A minibinder for the thioesterase THEM4

The surface we are looking at belongs to acyl-coenzyme A thioesterase THEM4 from Rhodothermales. It runs from a patch of tryptophans, across neighbouring loops, to a stretch near the C terminus where hydrophobic side chains lie beside arginines. A three-helix minibinder of 75 residues covers it, mostly with its third helix.

The target sequence is: MEPPTPDLLGLEPGWTPFDWGGHQVTRSFVSGEPDGDRLRVRYYTTDGGELAAKAWFGPGAEGPPGHAHGGAMAAVLDEAMGVAGWVAGHAVVAVRLVTDFVQMLPLGTVVRVETEVRAAEGRKVPVEARLVGPEGAVHARSEGLFVTLGGASMDQLREVVDRIR

The binder starts as: GSQERFRRVRGMMGRILNPEEKEELAKEQEETLAEVKELARRAEETGDPEERERLLDEAAFLIMIMEMMEYAISR

This is the structural model for those sequences.
Amino acid sequence: MEPPTPDLLGLEPGWTPFDWGGHQVTRSFVSGEPDGDRLRVRYYTTDGGELAAKAWFGPGAEGPPGHAHGGAMAAVLDEAMGVAGWVAGHAVVAVRLVTDFVQMLPLGTVVRVETEVRAAEGRKVPVEARLVGPEGAVHARSEGLFVTLGGASMDQLREVVDRIR
Amino acid sequence: GSQERFRRVRGMMGRILNPEEKEELAKEQEETLAEVKELARRAEETGDPEERERLLDEAAFLIMIMEMMEYAISR
Repeated sequence: MEPPTPDLLGLEPGWTPFDWGGHQVTRSFVSGEPDGDRLRVRYYTTDGGELAAKAWFGPGAEGPPGHAHGGAMAAVLDEAMGVAGWVAGHAVVAVRLVTDFVQMLPLGTVVRVETEVRAAEGRKVPVEARLVGPEGAVHARSEGLFVTLGGASMDQLREVVDRIR
Repeated sequence: GSQERFRRVRGMMGRILNPEEKEELAKEQEETLAEVKELARRAEETGDPEERERLLDEAAFLIMIMEMMEYAISR
């Protein structure tokens, strides 16, 4: 299987590469090998300050013959939702992930990873995500519940800021 | 600026800091708190809705960085 061309994983108009601490610092099994044969994940921010992401599922991510492992799809969704939370100003970790596998994803396909960060409720930050193929097919979707890392003093500080808004 | 601070502190979250490093980071956290308070004060005083939103977005981002610092200090 040949890897995708750079254009398929590359920038789109209005996007800026997003450096969330570099691959060496995170050592992510999802995005830490950006040019490997398992998963290639690219993160960007849009003009509006939201996350945009693309992922390629290579031969090292095979589950069913010729198709991406369901766990690999869930892992990409999980990381992308967390990164989206961070882009939205929340230092979060996942506490629950619910993933629906809608249709199989052929290996070598580049997908968009679409995320939506929902309004925080205290320390809880709900996030949704989808893997969307090049023709718009949804291959998988997730709902994640994330929580902020902060303590009571940080929660109080956020409340002050939110009240001014 | 704030993006460089974000990346640096993000890196510290992946390490176990020694006591001196933790003390230095705690001092930086206190300085960041002062920045947040100043941004909030300015946001309360401005009559410009766009300026208020910008100031509050910056304050929220710094609070996130403070949470990251707390995590790194607590490990």

Every structure and change in binding here comes from computation, not from experiment. We compare each design with the baseline, meaning the best binder up to that point.

We begin with E44M, in the binder's second helix, which is predicted to be very harmful. E44 rests against the target's I164, and with methionine there the binder has no reliable placement. Methionine would seem a natural partner for isoleucine, so this contact does not explain the loss.

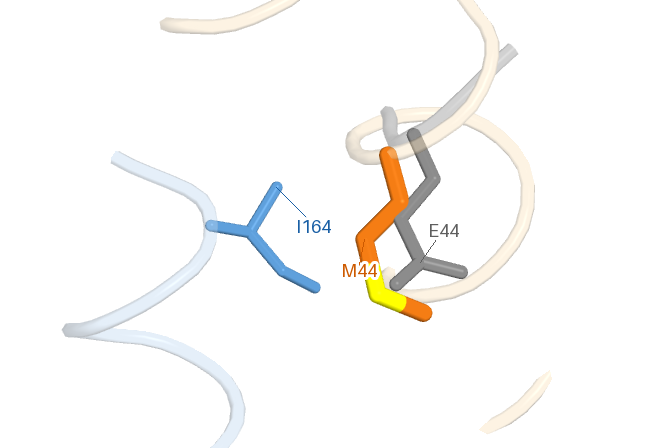
E44M laid onto the earlier pose, with the old side chain gray, the new one orange and the target's I164 blue. The close-ups each come from a single predicted structure, whose polar contacts are dashed; a bond that most other predictions lack is treated as absent in the text.

E23A, in the same helix, is predicted to be harmless, leaving binding about the same. Neither glutamate nor alanine keeps a steady contact with the target. Elsewhere, the binder's R7 trades packing against the target's D19 for a salt bridge with it. The baseline stays.

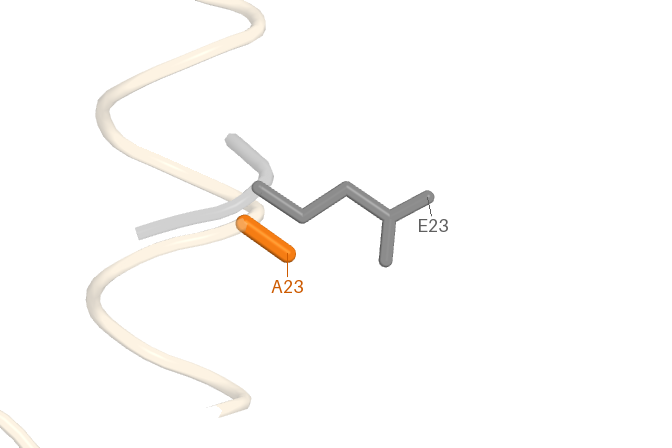
E23A, with no target residue near enough to draw.

A60V, in the third helix, is expected to enhance affinity. Alanine only grazes the target's G89 and R158, while valine also brushes V161 and R165. These contacts are light, but the larger hydrophobic side chain plausibly fills spare room between the target's loop and helix. A60V joins the baseline.

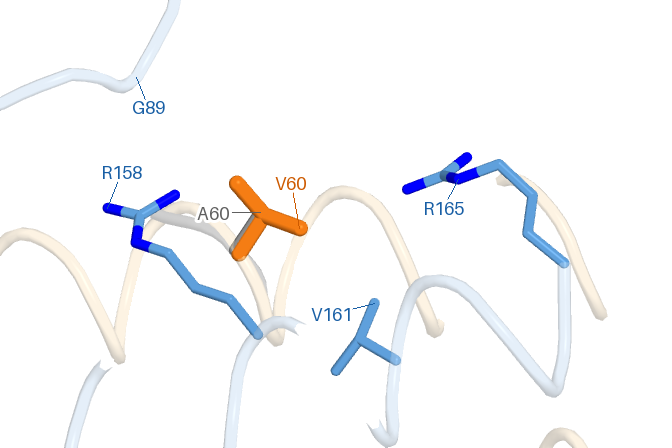
A60V among the target's G89, R158, V161 and R165.

Next comes A40L, in the second helix, and it is predicted to diminish binding sharply. A40 just reaches the target's I164. Leucine could in principle extend that hydrophobic contact, yet this design gives no trustworthy complex, and the contacts do not tell us why.

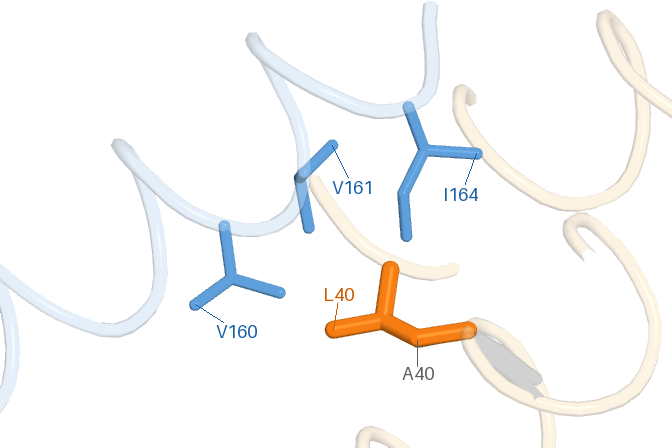
A40L on the earlier pose, beside the target's V160, V161 and I164.

With E67M, in the third helix, we expect greatly reduced affinity. E67 lies against the target's G150 and M154 and forms a salt bridge with R158. Methionine offers similar length without the charge, so losing that bridge may be why the binder no longer finds a clear position.

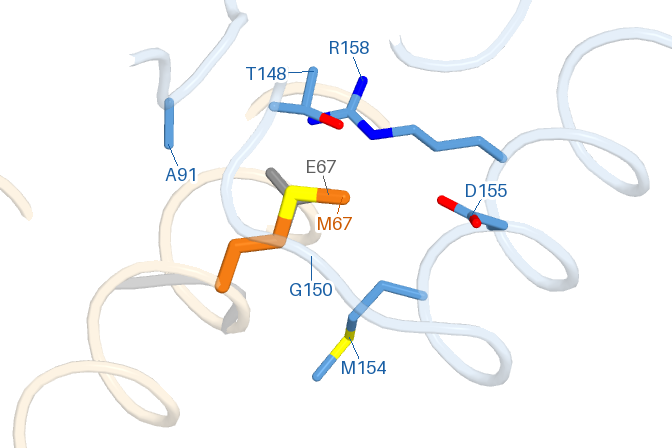
E67M on the earlier pose, near the target's G150, M154, D155 and R158.

A40F is predicted to be strongly harmful. The light touch of alanine on the target's I164 gives way to an uncertain binding arrangement. A rigid aromatic ring may be awkward to fit here, though we have no dependable structure to show it.

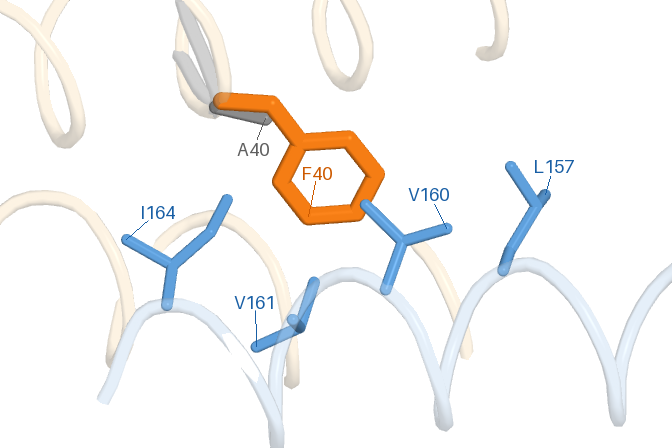
A40F on the earlier pose, facing the target's L157, V160, V161 and I164.

Back in the third helix, E70A is expected to reduce affinity by a wide margin. E70 merely skims the target's M154, yet with alanine the binder cannot be placed reliably. So faint a contact does not account for so large an effect.

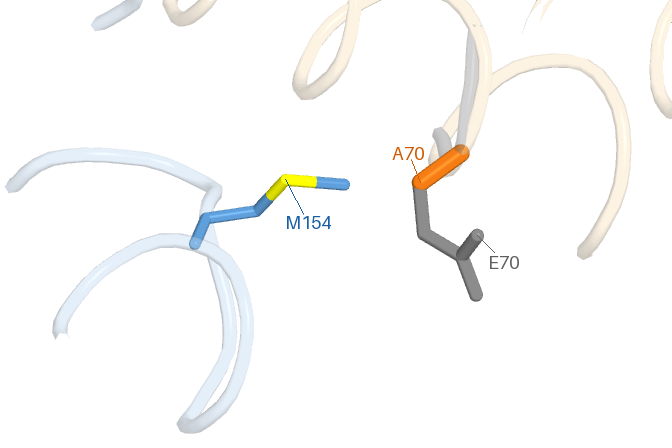
E70A on the earlier pose, next to the target's M154.

The combination A40S+D57H+E70K is predicted to diminish binding severely. In the baseline, D57 of the third helix pairs with the target's R165, while A40 and E70 lightly meet the target's I164 and M154, respectively. No convincing complex remains. Removing acids and adding a lysine may suit this arginine-bearing surface poorly, but we cannot separate the replacements.

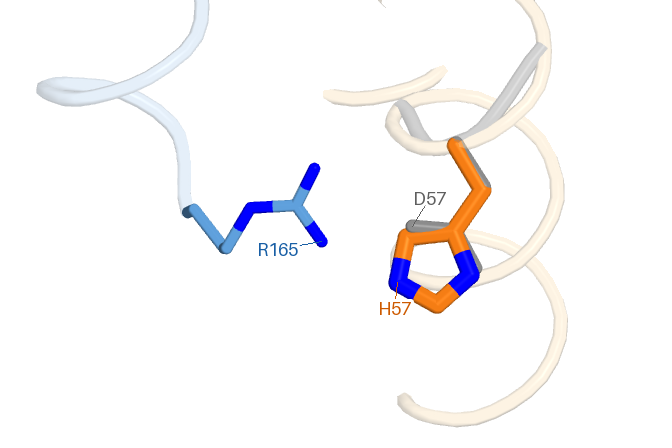
D57H on the earlier pose, with the target's R165.

For E44D+L56V+I63L, the prediction is a large reduction in affinity. E44 normally meets the target's I164; in the third helix, L56 covers the target's V161, I164 and R165, and I63 its L157 and R158. Each replacement keeps the chemical class but alters reach or branching, and the placement becomes uncertain. Shape probably matters at one or more of these sites.

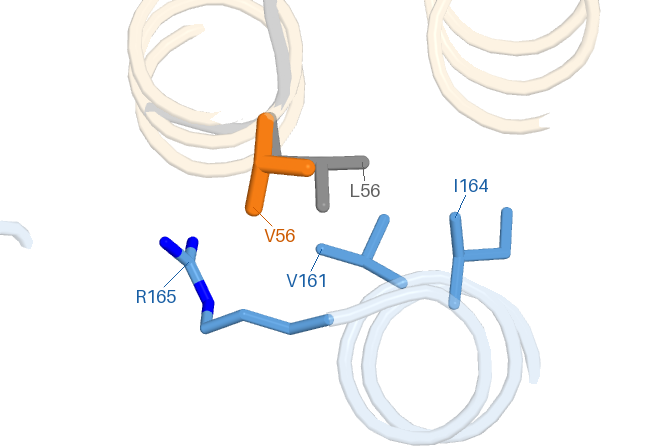
L56V on the earlier pose, against the target's V161, I164 and R165.

F6K+R10T+A43W is predicted to do great harm. In the first helix, F6 lies on the target's W20 and W86, and R10 on W86; A43, in the second, grazes the target's I164. The new design has no clear bound position. Lost packing on the tryptophans, added bulk at position 43, or both could be responsible.

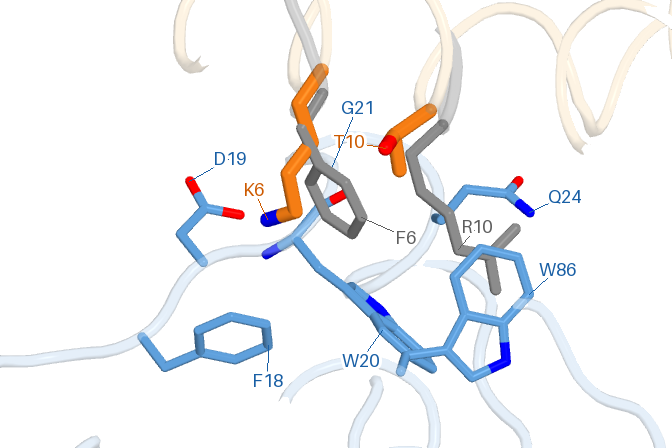
F6K and R10T on the earlier pose, near the target's D19, W20 and W86.

L56F is expected to cut affinity steeply. Leucine nestles against the target's V161, I164 and R165, whereas phenylalanine yields no dependable complex. Both are hydrophobic, which suggests that this site is sensitive to size and shape.

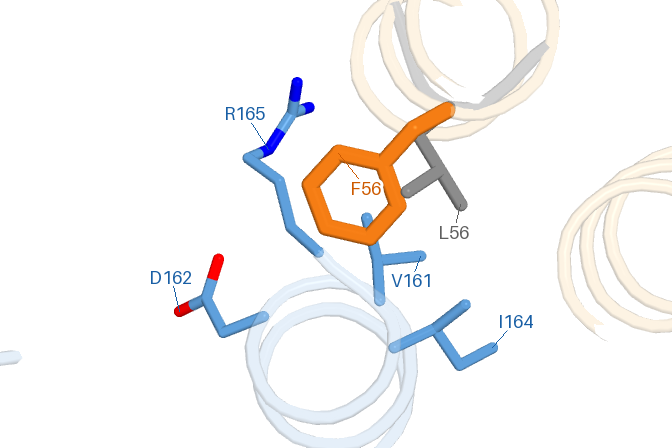
L56F on the earlier pose, with the target's V161, D162, I164 and R165.

Now consider R10E+D57R+A59D, which is predicted to be highly harmful. R10 leans on the target's W86, D57 bridges to its R165, and A59 brushes its V161. Afterwards the binding arrangement is unresolved. Arginine facing arginine, or an acid beside a hydrophobic side chain, could each be costly, but no single replacement can take the blame.

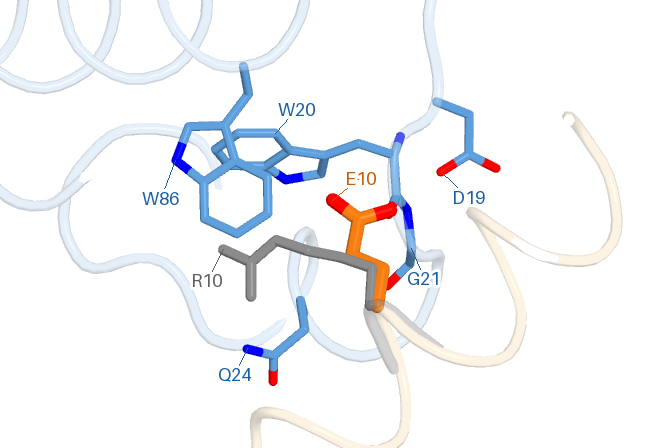
R10E on the earlier pose, near the target's D19, W20, Q24 and W86.

E67P is expected to diminish binding drastically. Proline cannot reproduce glutamate's salt bridge to the target's R158 and is unlikely to match its reach to G150 and M154. It also tends to disrupt helices, which may add to the difficulty of placing this binder.

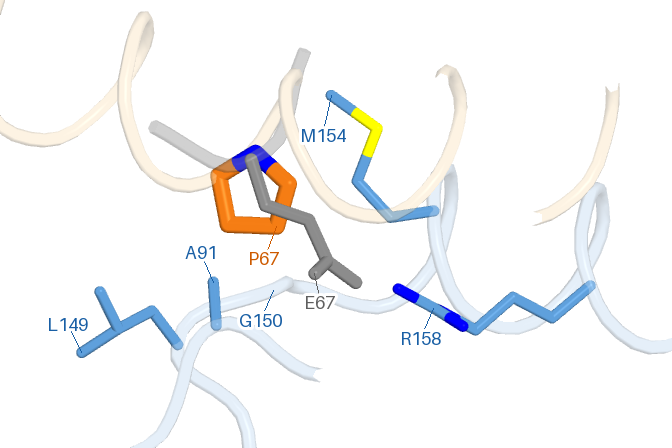
E67P on the earlier pose, beside the target's G150, M154 and R158.

In the first helix, R10Y is predicted to boost binding. The baseline's arginine rests on the target's W86, and tyrosine meets both W20 and W86, a setting likely to suit an aromatic ring. The binder's M13, R52 and I63 also gain contacts with the target's L149, I164 and M154, respectively, so the benefit may be spread across the interface. We carry R10Y forward with A60V.

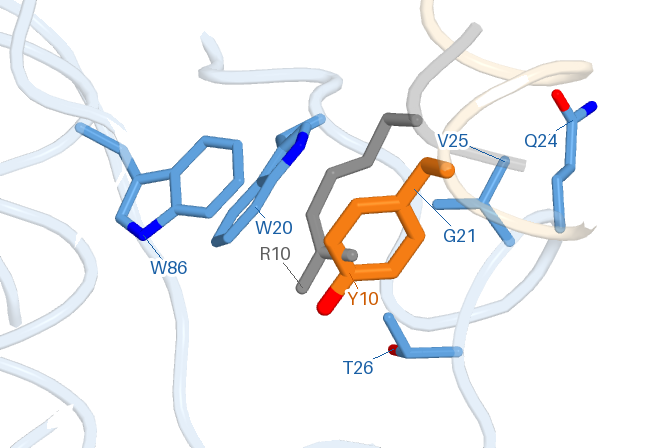
R10Y with the target's W20, Q24 and W86.

A40S+E53D+D57E is expected to reduce affinity greatly. E53 and D57, in the third helix, both form salt bridges with the target's R165, and A40 grazes its I164. The charges survive, but a reliable complex does not. The lengths of the acids may matter, or the polar serine may be at fault.

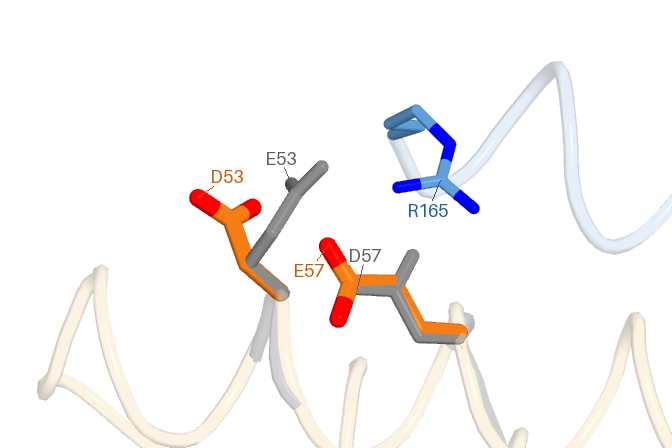
E53D and D57E on the earlier pose, around the target's R165.

K37Q+A40L+E51L is predicted to be helpful. Positions 37 and 51 have no steady target contact before or after. Where alanine only grazes the target's I164, L40 sits against V160 and I164. The binder's V60 also settles onto the target's V161, while E67 loses contact with the target's L149. Added hydrophobic packing is an attractive explanation, but remember that A40L alone is predicted to be very harmful on the earlier baseline. Its effect seems to depend on R10Y, K37Q, E51L or some mix of them. This design becomes the baseline.

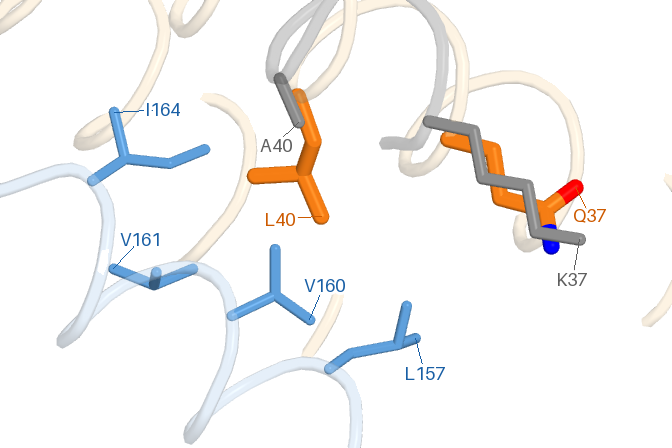
A40L and K37Q with the target's L157, V160, V161 and I164.

F6M+E30Q+E70S is predicted to diminish binding. M6 keeps phenylalanine's contact with the target's W86 but loses W20, and S70 only skims the target's M154, against which E70 now rests. Position 30, in the second helix, has no steady contact either way. Although L40 gains the target's V161, thinner packing at positions 6 and 70 may outweigh that. We keep the baseline.

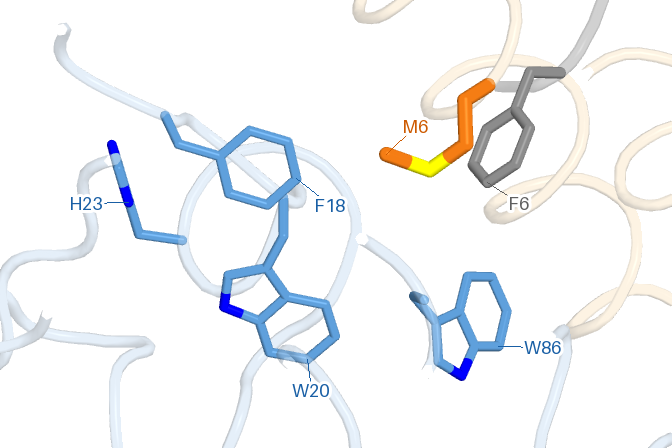
F6M with the target's F18, W20, H23 and W86.

The best design overall is therefore R10Y+K37Q+A40L+E51L+A60V. It is predicted to bind far better than the starting binder, and its interface is modelled with confidence.

Its sequence is: GSQERFRRVYGMMGRILNPEEKEELAKEQEETLAEVQELLRRAEETGDPELRERLLDEAVFLIMIMEMMEYAISR

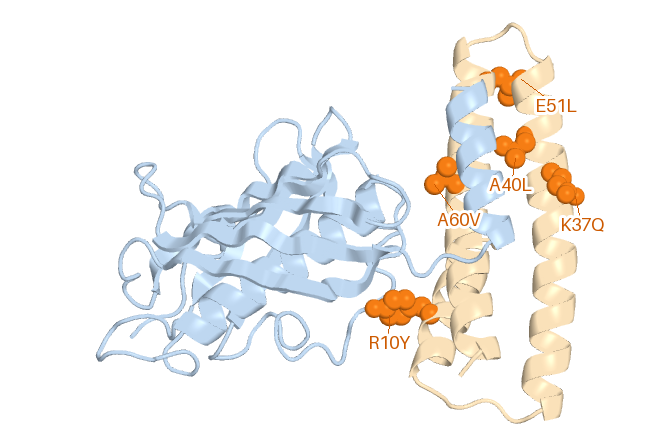
The whole final complex, with the target pale blue, the binder pale orange and side chains that differ from the start as orange spheres.

So what does this target want? At its W20 and W86, the predictions favor aromatic partners, the binder's F6 and Y10, with M64 and M68 also on W86. In the final complex Y10 retains only W86, so its reach to W20 is less certain.

Along the target's helix from M154 to I164, they favor well-fitted hydrophobic side chains: the binder's L56 and V60, alongside L33, V36, I63 and M66, and L40 in the context of the final sequence. Beside these they favor acids, with the binder's E67 facing the target's R158, and E53 and D57 facing its R165. The binder's E44 and E70 are also worth keeping, though their contacts do not explain their importance.

The predictions argue against methionine or proline at binder position 67 and phenylalanine at 40 or 56. Less directly, because those replacements come in groups, they discourage reversing interface charges or assuming that a similar side chain is a safe substitute. And as leucine at position 40 shows, a replacement has to be judged within the sequence that carries it.